# Nanobody recognition of a DUF433 domain-containing protein

The target was a DUF433 domain-containing protein from Bacteroidota.

Target sequence: MQTLASYITVNPNIQFGKPVFKGTRVPVESLFWHLEKGISLNSFLEDFPSVAKNQAEAVIEWSAKHFAIPAIIEDETTIG

Starting nanobody, numbered sequentially rather than by an antibody scheme: QVQLVESGGGLVQPGGSLRLSCAASGFTIKDYIMGWYRQAPGKQRELVARFITERVSAYADSVKGRFTISGDNAKNTVYLQMNSLKPEDTAVYYCNADNVDGPADDDDGVYWGQGTQVTVSS

Structure prediction before any mutation:
């Protein structure tokens, strides 16, 4: 339960190979587009009931861990 | 019984606009992720835009800011408004419907239209 591969899959026949939540056809990026619009995680899960809450939370936690690495945000030309 | 019928393609000059329509029958579009894909001659089919929910859409980087996908549940139709068209947008545009609420191995819920030609040329 500790790796991203436990929660997402990539299959060329599903969503043209875009990552989906494991066991579903729901693109992982859809979660982030919902959050970007200010739509809650719970509302996202209601829209896509095939996605389990722990899957969505695991993806969010994984993302948060990867922003904890200082090098990911050290491009001063991008930030300005 | 399930059909997706695209319309609205045509010939347009660079900088012009077109609006594509995809009328669906046999299912309700609000239960699907609807999308537009395109395929130029000799190229692989590529994603253009997804209508994920009434509030959430996604776009390929190459069309962001120029194309807008929208849906009309009452008409069971999705649209692609294409502005600032470039010769690189020339392709056959396909409507797609994907029932993403089902299990991953449910291929019966994926539908494609016949395609509509968009040509951007002087």
């Amino acid at each position: 339960m500790q790796t991203l591969a436990s929660y997402i899959t990539v299959n060329p026949n599903i969503q043209f190979g875009k990552p989906v939540f494991k066991g579903t056809r729901v693109p992982v990026e859809s979660l982030f587009w919902h959050l970007e619009k200010g739509i809650s995680l719970n509302s996202f899960l209601e829209d896509f009931p095939s996605v389990a809450k722990n899957q969505a939370e695991a993806v969010i936690e994984w993302s948060a861990k990867h922003f904890a690495i200082p090098a990911i945000i050290e491009d001063e030309t991008t930030i300005g | 019984q399930v059909q997706l019928v695209e319309s609205g393609g045509g010939l347009v000059q660079p900088g012009g606009s077109l609006r594509l329509s995809c009328a669906a029958s046999g299912f309700t579009i609000k239960d699907y992720i609807m999308g537009w894909y395109r395929q130029a001659p000799g190229k692989q089919r590529e994603l253009v835009a997804r209508f994920i929910t009434e509030r959430v859409s996604a776009y390929a980087d190459s069309v962001k800011g120029r194309f807008t996908i929208s849906g009309d549940n009452a008409k069971n139709t999705v649209y692609l408004q294409m502005n600032s068209l470039k010769p690189e947008d020339t392709a056959v545009y396909y409507c797609n419907a994907d029932n993403v609420d089902g299990p991953a191995d449910d291929d019966d819920g994926v539908y494609w239209g016949q395609g509509t030609q968009v040509t951007v040329s002087s």

No binding measurements enter this account; every structure and effect is a prediction.

## The CDR loops against the target's helices

The first round combined I33E in CDR1, V56I in CDR2, and D101F and D106S in CDR3. I33 had rested on target F48 and V56 on target W33 and H34, while D101 grazed target residues 47–50 and D106 grazed target R25. On this prediction, the set would weaken binding, and it was dropped. The variant could not be placed reliably on the target. A charge beside F48 may have been costly, but no substitution was isolated.

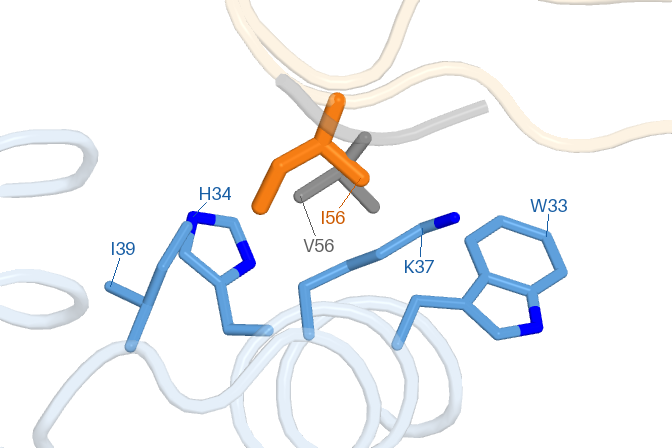
V56I near target W33, H34, K37 and I39, with the old side chain gray, the new one orange and target residues blue. Throughout, dashed lines are the polar contacts of just the one model drawn; the text follows the consensus of the predictions, so the two can differ.

Next came R55L in CDR2 and N99T in CDR3. R55 had touched target I39, hydrogen-bonded to S43 and formed a salt bridge with D47; N99 only brushed target R25. With both in place, the modelled binder underperformed the running best, still the starting design. No dependable complex emerged. Leucine cannot make arginine's polar bonds, a plausible but unconfirmed cause.

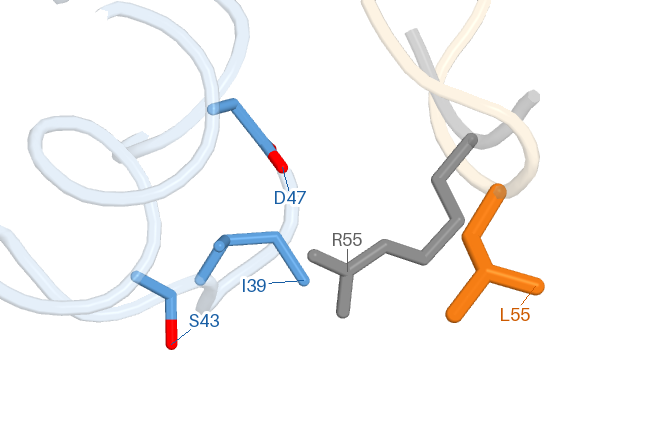
R55L near target I39, S43 and D47.

The third round paired I52F in CDR2 with D108N in CDR3. I52 had lain against target S30 and F48, whereas D108 had no lasting contact. Against the running best, the variant was predicted to bind tighter, and it was carried forward. F52 spread across target P27, E29, S30 and W33, while binder I33 gained target P27 and binder R50 stopped leaning on target K18. N108 stayed clear of the target, so the broad ring was the likelier contributor, though it was not tested alone.

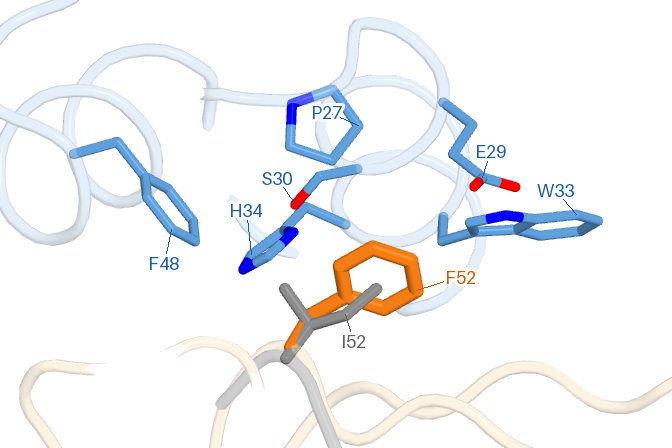
I52F near target P27, E29, S30, W33, H34 and F48.

I33M, R50K, A58V and D101Q followed together. I33 had touched target P27 and F48, A58 target W33, and D101, faintly, target P49. R50, in CDR2, had bonded to target Q15 and E29 but sat near the likewise positive K18. According to the prediction, this variant bound better than the running best, which it replaced. M33 and V58 kept their partners, and K50 retained only the Q15 hydrogen bond. Q101 lay against target F48 and P49 and hydrogen-bonded to S50 and the D47 backbone, while binder T53 gained a bond to target H34. The glutamine's contacts may have helped, but the gain belonged to the whole set.

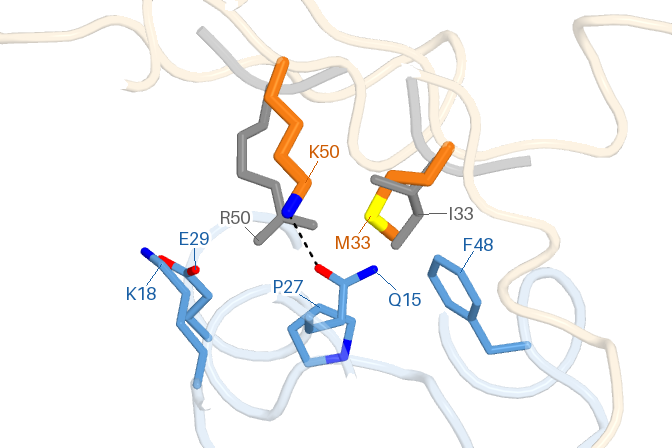
I33M and R50K near target Q15, K18, P27, E29 and F48.

## CDR2 around target S30, W33 and H34

F52H alone changed the ring that covered target P27, E29, S30 and W33. The prediction made it a winner for binding, and it joined the running best. H52 gave up P27 but kept the other contacts and hydrogen-bonded to S30. A ring able to bond probably suited this partly polar surface better than a purely hydrophobic one.

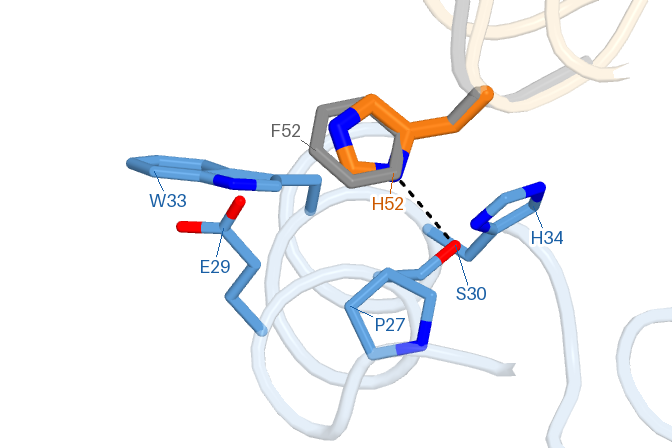
F52H near target P27, E29, S30, W33 and H34.

T53I replaced a CDR2 threonine that hydrogen-bonded to target H34 and touched D47 and F48. With the running best as the baseline, it lowered predicted affinity and was rejected. I53 touched only F48. Binder M33 lost target F48 and binder K50 approached target K18, although backbone hydrogen bonds appeared at target K37 and R25. Losing the hydroxyl that engaged H34 was the likely cost.

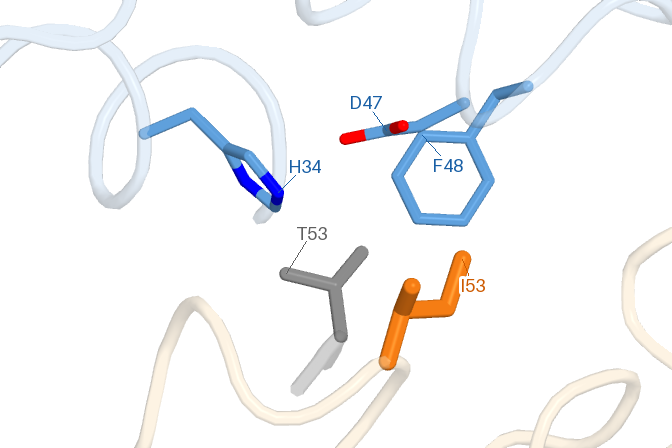
T53I near target H34, D47 and F48.

The seventh round combined M33I, H52L, V56I and N99P. M33 had contacted target P27 and F48, H52 the patch around target S30, and V56 target W33, H34 and K37; N99 skimmed target R25. On this prediction, binding would be far weaker, so the set was discarded. No credible binding arrangement was found. Leucine lacks histidine's hydrogen bond and proline constrains a loop, but the causes could not be separated.

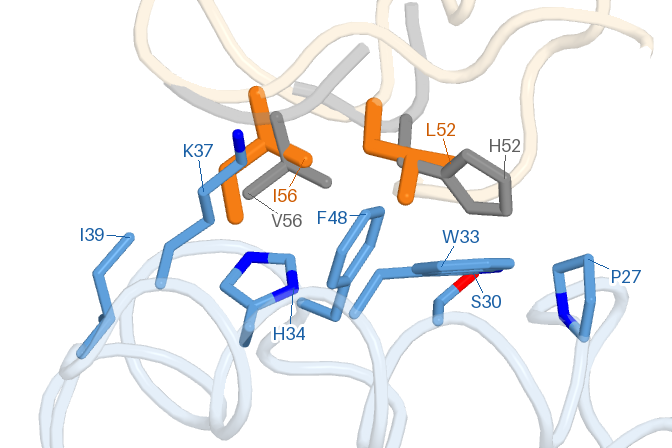
H52L and V56I near target S30, W33, H34 and K37.

## CDR3 along target residues 23–26

N99G and V100T altered neighbors in CDR3. N99 had scarcely met target R25, while V100 sat against target V26 and F48. With the pair in place, the computed design fell short of the running best and was set aside. G99 remained marginal. T100 kept F48 and made a backbone hydrogen bond to target S50 but lost V26, and binder Q101 lost F48 and a bond to S50. A hydroxyl may have fitted poorly in this hydrophobic spot, or glycine may have loosened the loop.

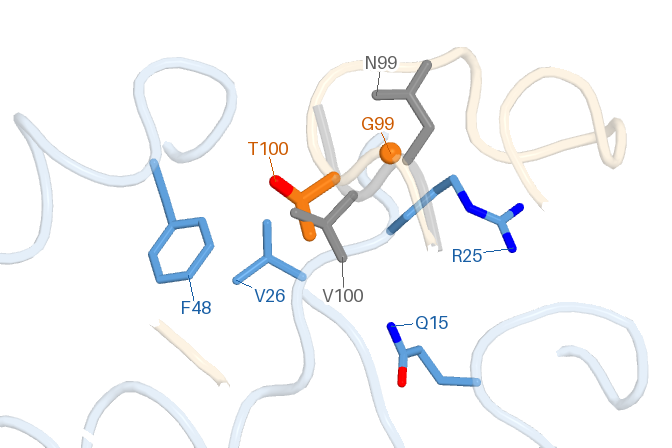
V100T and N99G near target Q15, R25, V26 and F48.

A104L enlarged a CDR3 residue resting on target G23 and T24. The variant and the running best were expected to bind about equally, and alanine stayed. Leucine touched the same residues, suggesting room for extra bulk but nothing more to grip.

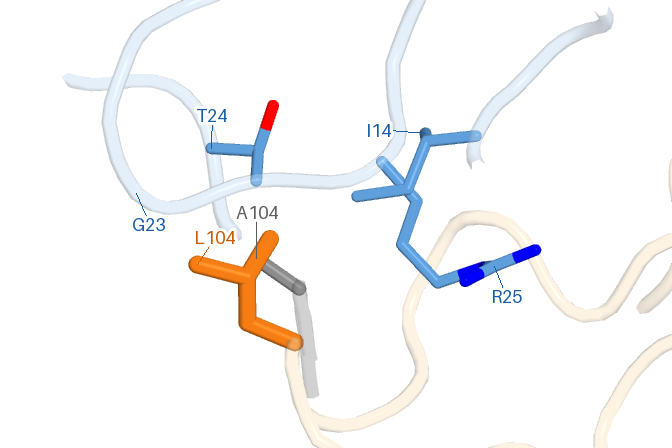
A104L near target I14, G23, T24 and R25.

## CDR2 and its CDR3 neighbors at the helical face

V56F put a ring where valine had met target W33, H34 and K37. According to the prediction, it bound far worse than the running best, and it was not kept. F56 lost H34, binder H52 lost target W33, and binder R55 lost its bond to target S43. The ring probably crowded a snug site and disturbed its neighbors.

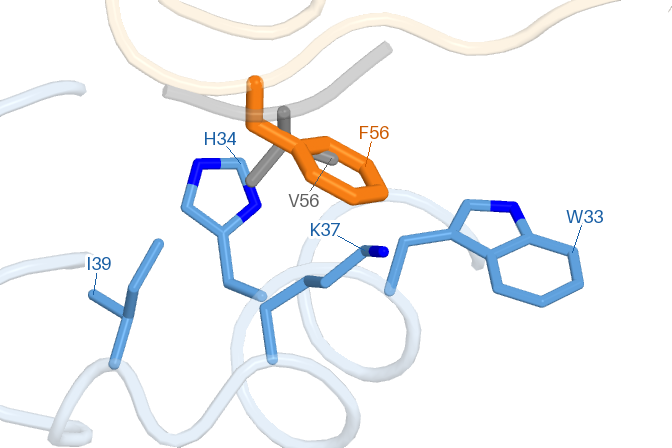
V56F near target W33, H34, K37 and I39.

The eleventh round brought M33N, H52I, T53S and D98E. M33 had touched target P27 and F48, H52 and T53 had bonded to target S30 and H34 respectively, and D98 in CDR3 had held target Q15 and R25. The set was a heavy loser for predicted binding and was abandoned. N33 made no stable contact, I52 could not bond to S30, and E98 merely grazed Q15, although S53 kept its H34 bond. Binder Y37, K50 and R55 also lost interactions with target F16, Q15 and S43. The penalty may have reflected these accumulated losses.

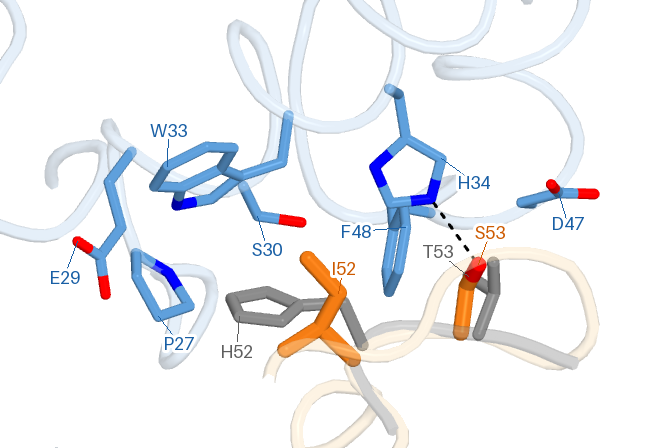
H52I and T53S near target S30, W33, H34 and F48.

V56Q was then paired with G102I in CDR3. V56 had nestled against target W33, H34 and K37, and G102 had lightly met target R25. Relative to the running best, computed affinity fell sharply, and neither was retained. The complex was too uncertain for contacts to explain why.

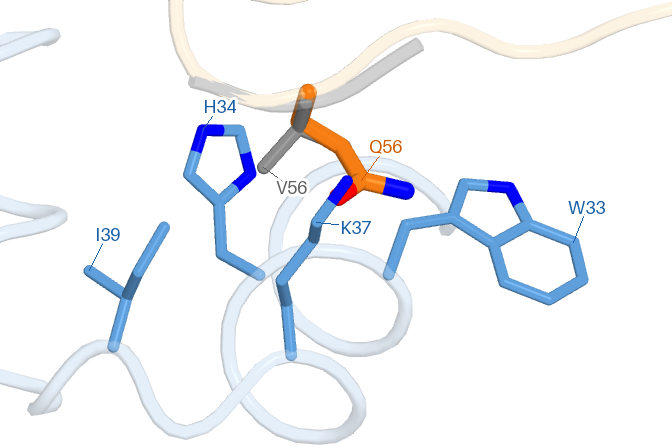
V56Q near target W33, H34, K37 and I39.

H52L, T53S, R55Y and Q101V replaced residues that had hydrogen-bonded to target S30, H34, S43 and S50, respectively; R55 also paired with target D47. On this prediction, the combination would make binding much weaker, and it was rejected. S53 kept its bond, but L52 and Y55 made only packing contacts, V101 hardly reached the target, and binder M33 lost target F48. Stripping away so much polar bonding was the probable reason.

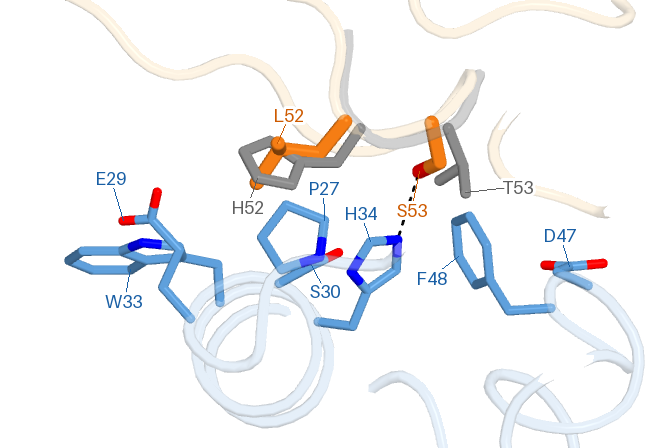
H52L and T53S near target S30, W33, H34 and D47.

T53S was next tried alone, at the threonine that bonded to target H34 and touched D47 and F48. With it in place, the modelled binder outperformed the running best and succeeded it. Serine kept the H34 bond and packing but no longer touched D47 or F48. Together with T53I, this suggested that the hydroxyl mattered and the methyl group was a hindrance, though the contacts did not show why. It also made T53S an unlikely culprit in the earlier combinations.

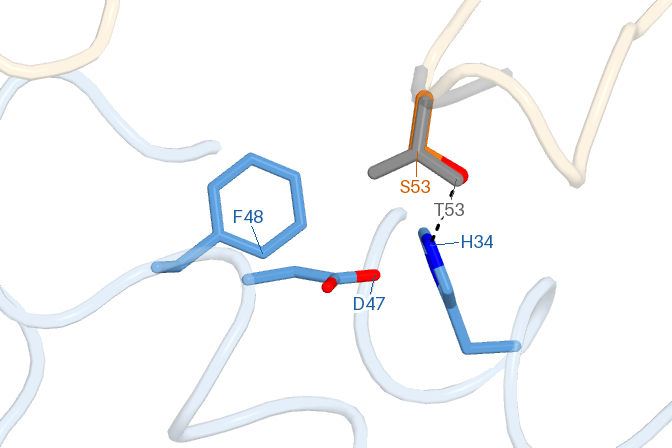
T53S near target H34, D47 and F48.

## Charged and polar partners

D98S removed the carboxylate that hydrogen-bonded to target Q15 and formed a salt bridge with R25. The variant was predicted to bind more weakly than the running best, so aspartate stayed. S98 only brushed Q15, while binder V100 lost target V26 and binder Q101 lost target F48 and P49. Aspartate apparently anchored CDR3. Since glutamate had also lost these bonds, albeit in a combination, length probably mattered along with charge.

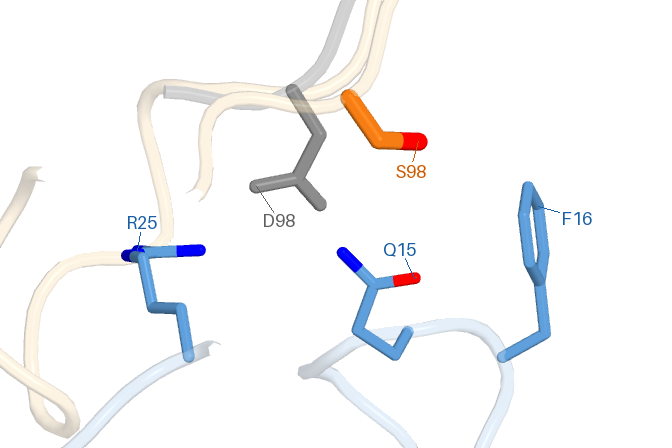
D98S near target Q15, F16 and R25.

R55K exchanged the arginine that engaged target I39, S43 and D47. According to the prediction, the variant bound much like the running best, which was unchanged. Lysine reproduced those interactions, so either long, positive side chain seemed to serve.

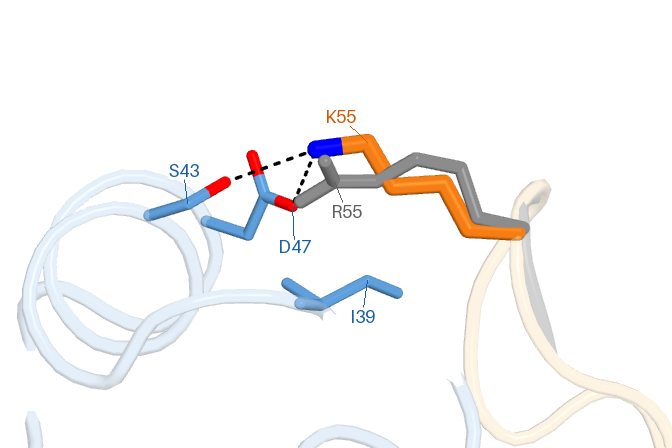
R55K near target I39, S43 and D47.

K50R restored arginine where lysine hydrogen-bonded to target Q15. It was roughly neutral for predicted binding, and lysine was kept. R50 made the same bond without recovering its former salt bridge to target E29. This hinted that R50K had contributed little in the fourth round.

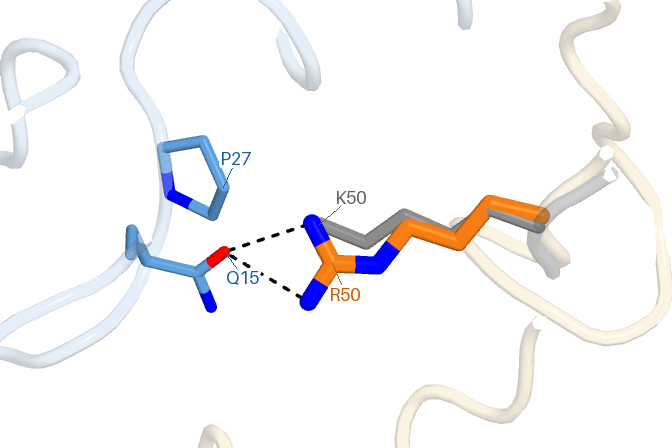
K50R near target Q15 and P27.

H52R replaced the histidine that lay against target E29, S30 and W33 and bonded to S30. With the running best as the baseline, it greatly lowered predicted affinity and was dropped. No trustworthy placement was obtained. Despite the nearby negative E29, a long, flexible cation was presumably a poor stand-in for a compact ring.

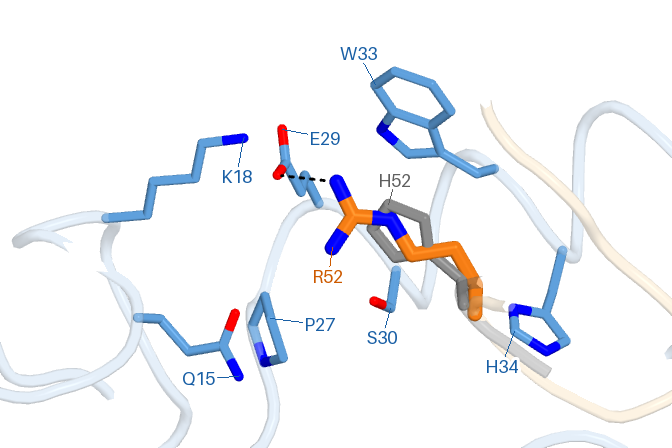
H52R near target E29, S30, W33 and H34.

## What the target favored

The best design overall came from the fourteenth round and carried I33M, R50K, I52H, T53S, A58V, D101Q and D108N. It was predicted to bind far better than the starting nanobody, with moderate confidence in its interface.

Final sequence: QVQLVESGGGLVQPGGSLRLSCAASGFTIKDYMMGWYRQAPGKQRELVAKFHSERVSVYADSVKGRFTISGDNAKNTVYLQMNSLKPEDTAVYYCNADNVQGPADDDNGVYWGQGTQVTVSS

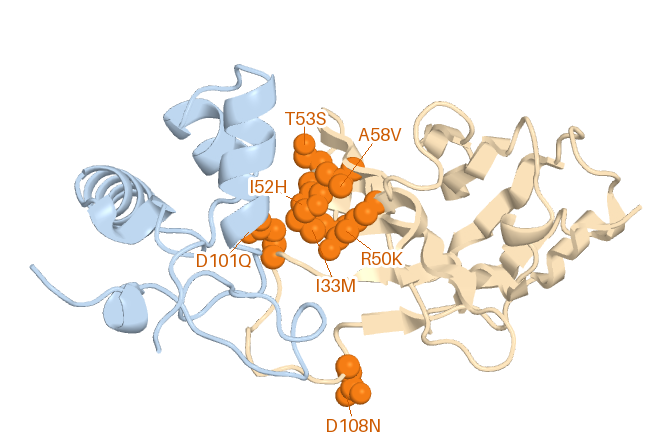
The final complex, with the target pale blue, the binder pale orange and side chains that differ from the start as orange spheres.

In CDR2, the predictions favored a hydrogen-bonding ring, histidine, at binder position 52 for target S30 and W33, and a small hydroxyl at 53 for target H34. They favored arginine or lysine at 55 for target S43 and D47, and compact valine at 56 against target W33, H34 and K37. Either lysine or arginine at 50 served target Q15.

In CDR3, they favored aspartate at 98 for target Q15 and R25 and, on evidence from combined substitutions, valine at 100 and glutamine at 101 around target F48. Position 104 accepted alanine or leucine. Binder M33 covered target P27 and F48, and V58 met target W33. Framework residues Y37 and W112 rested on target F16 but were never varied.

The predictions argued against arginine at 52, isoleucine at 53, an aromatic ring at 56 and loss of the carboxylate at 98. Less directly, they disfavored polar residues at 33 and trading hydrogen-bonding side chains for hydrophobic ones at 52, 55 and 101.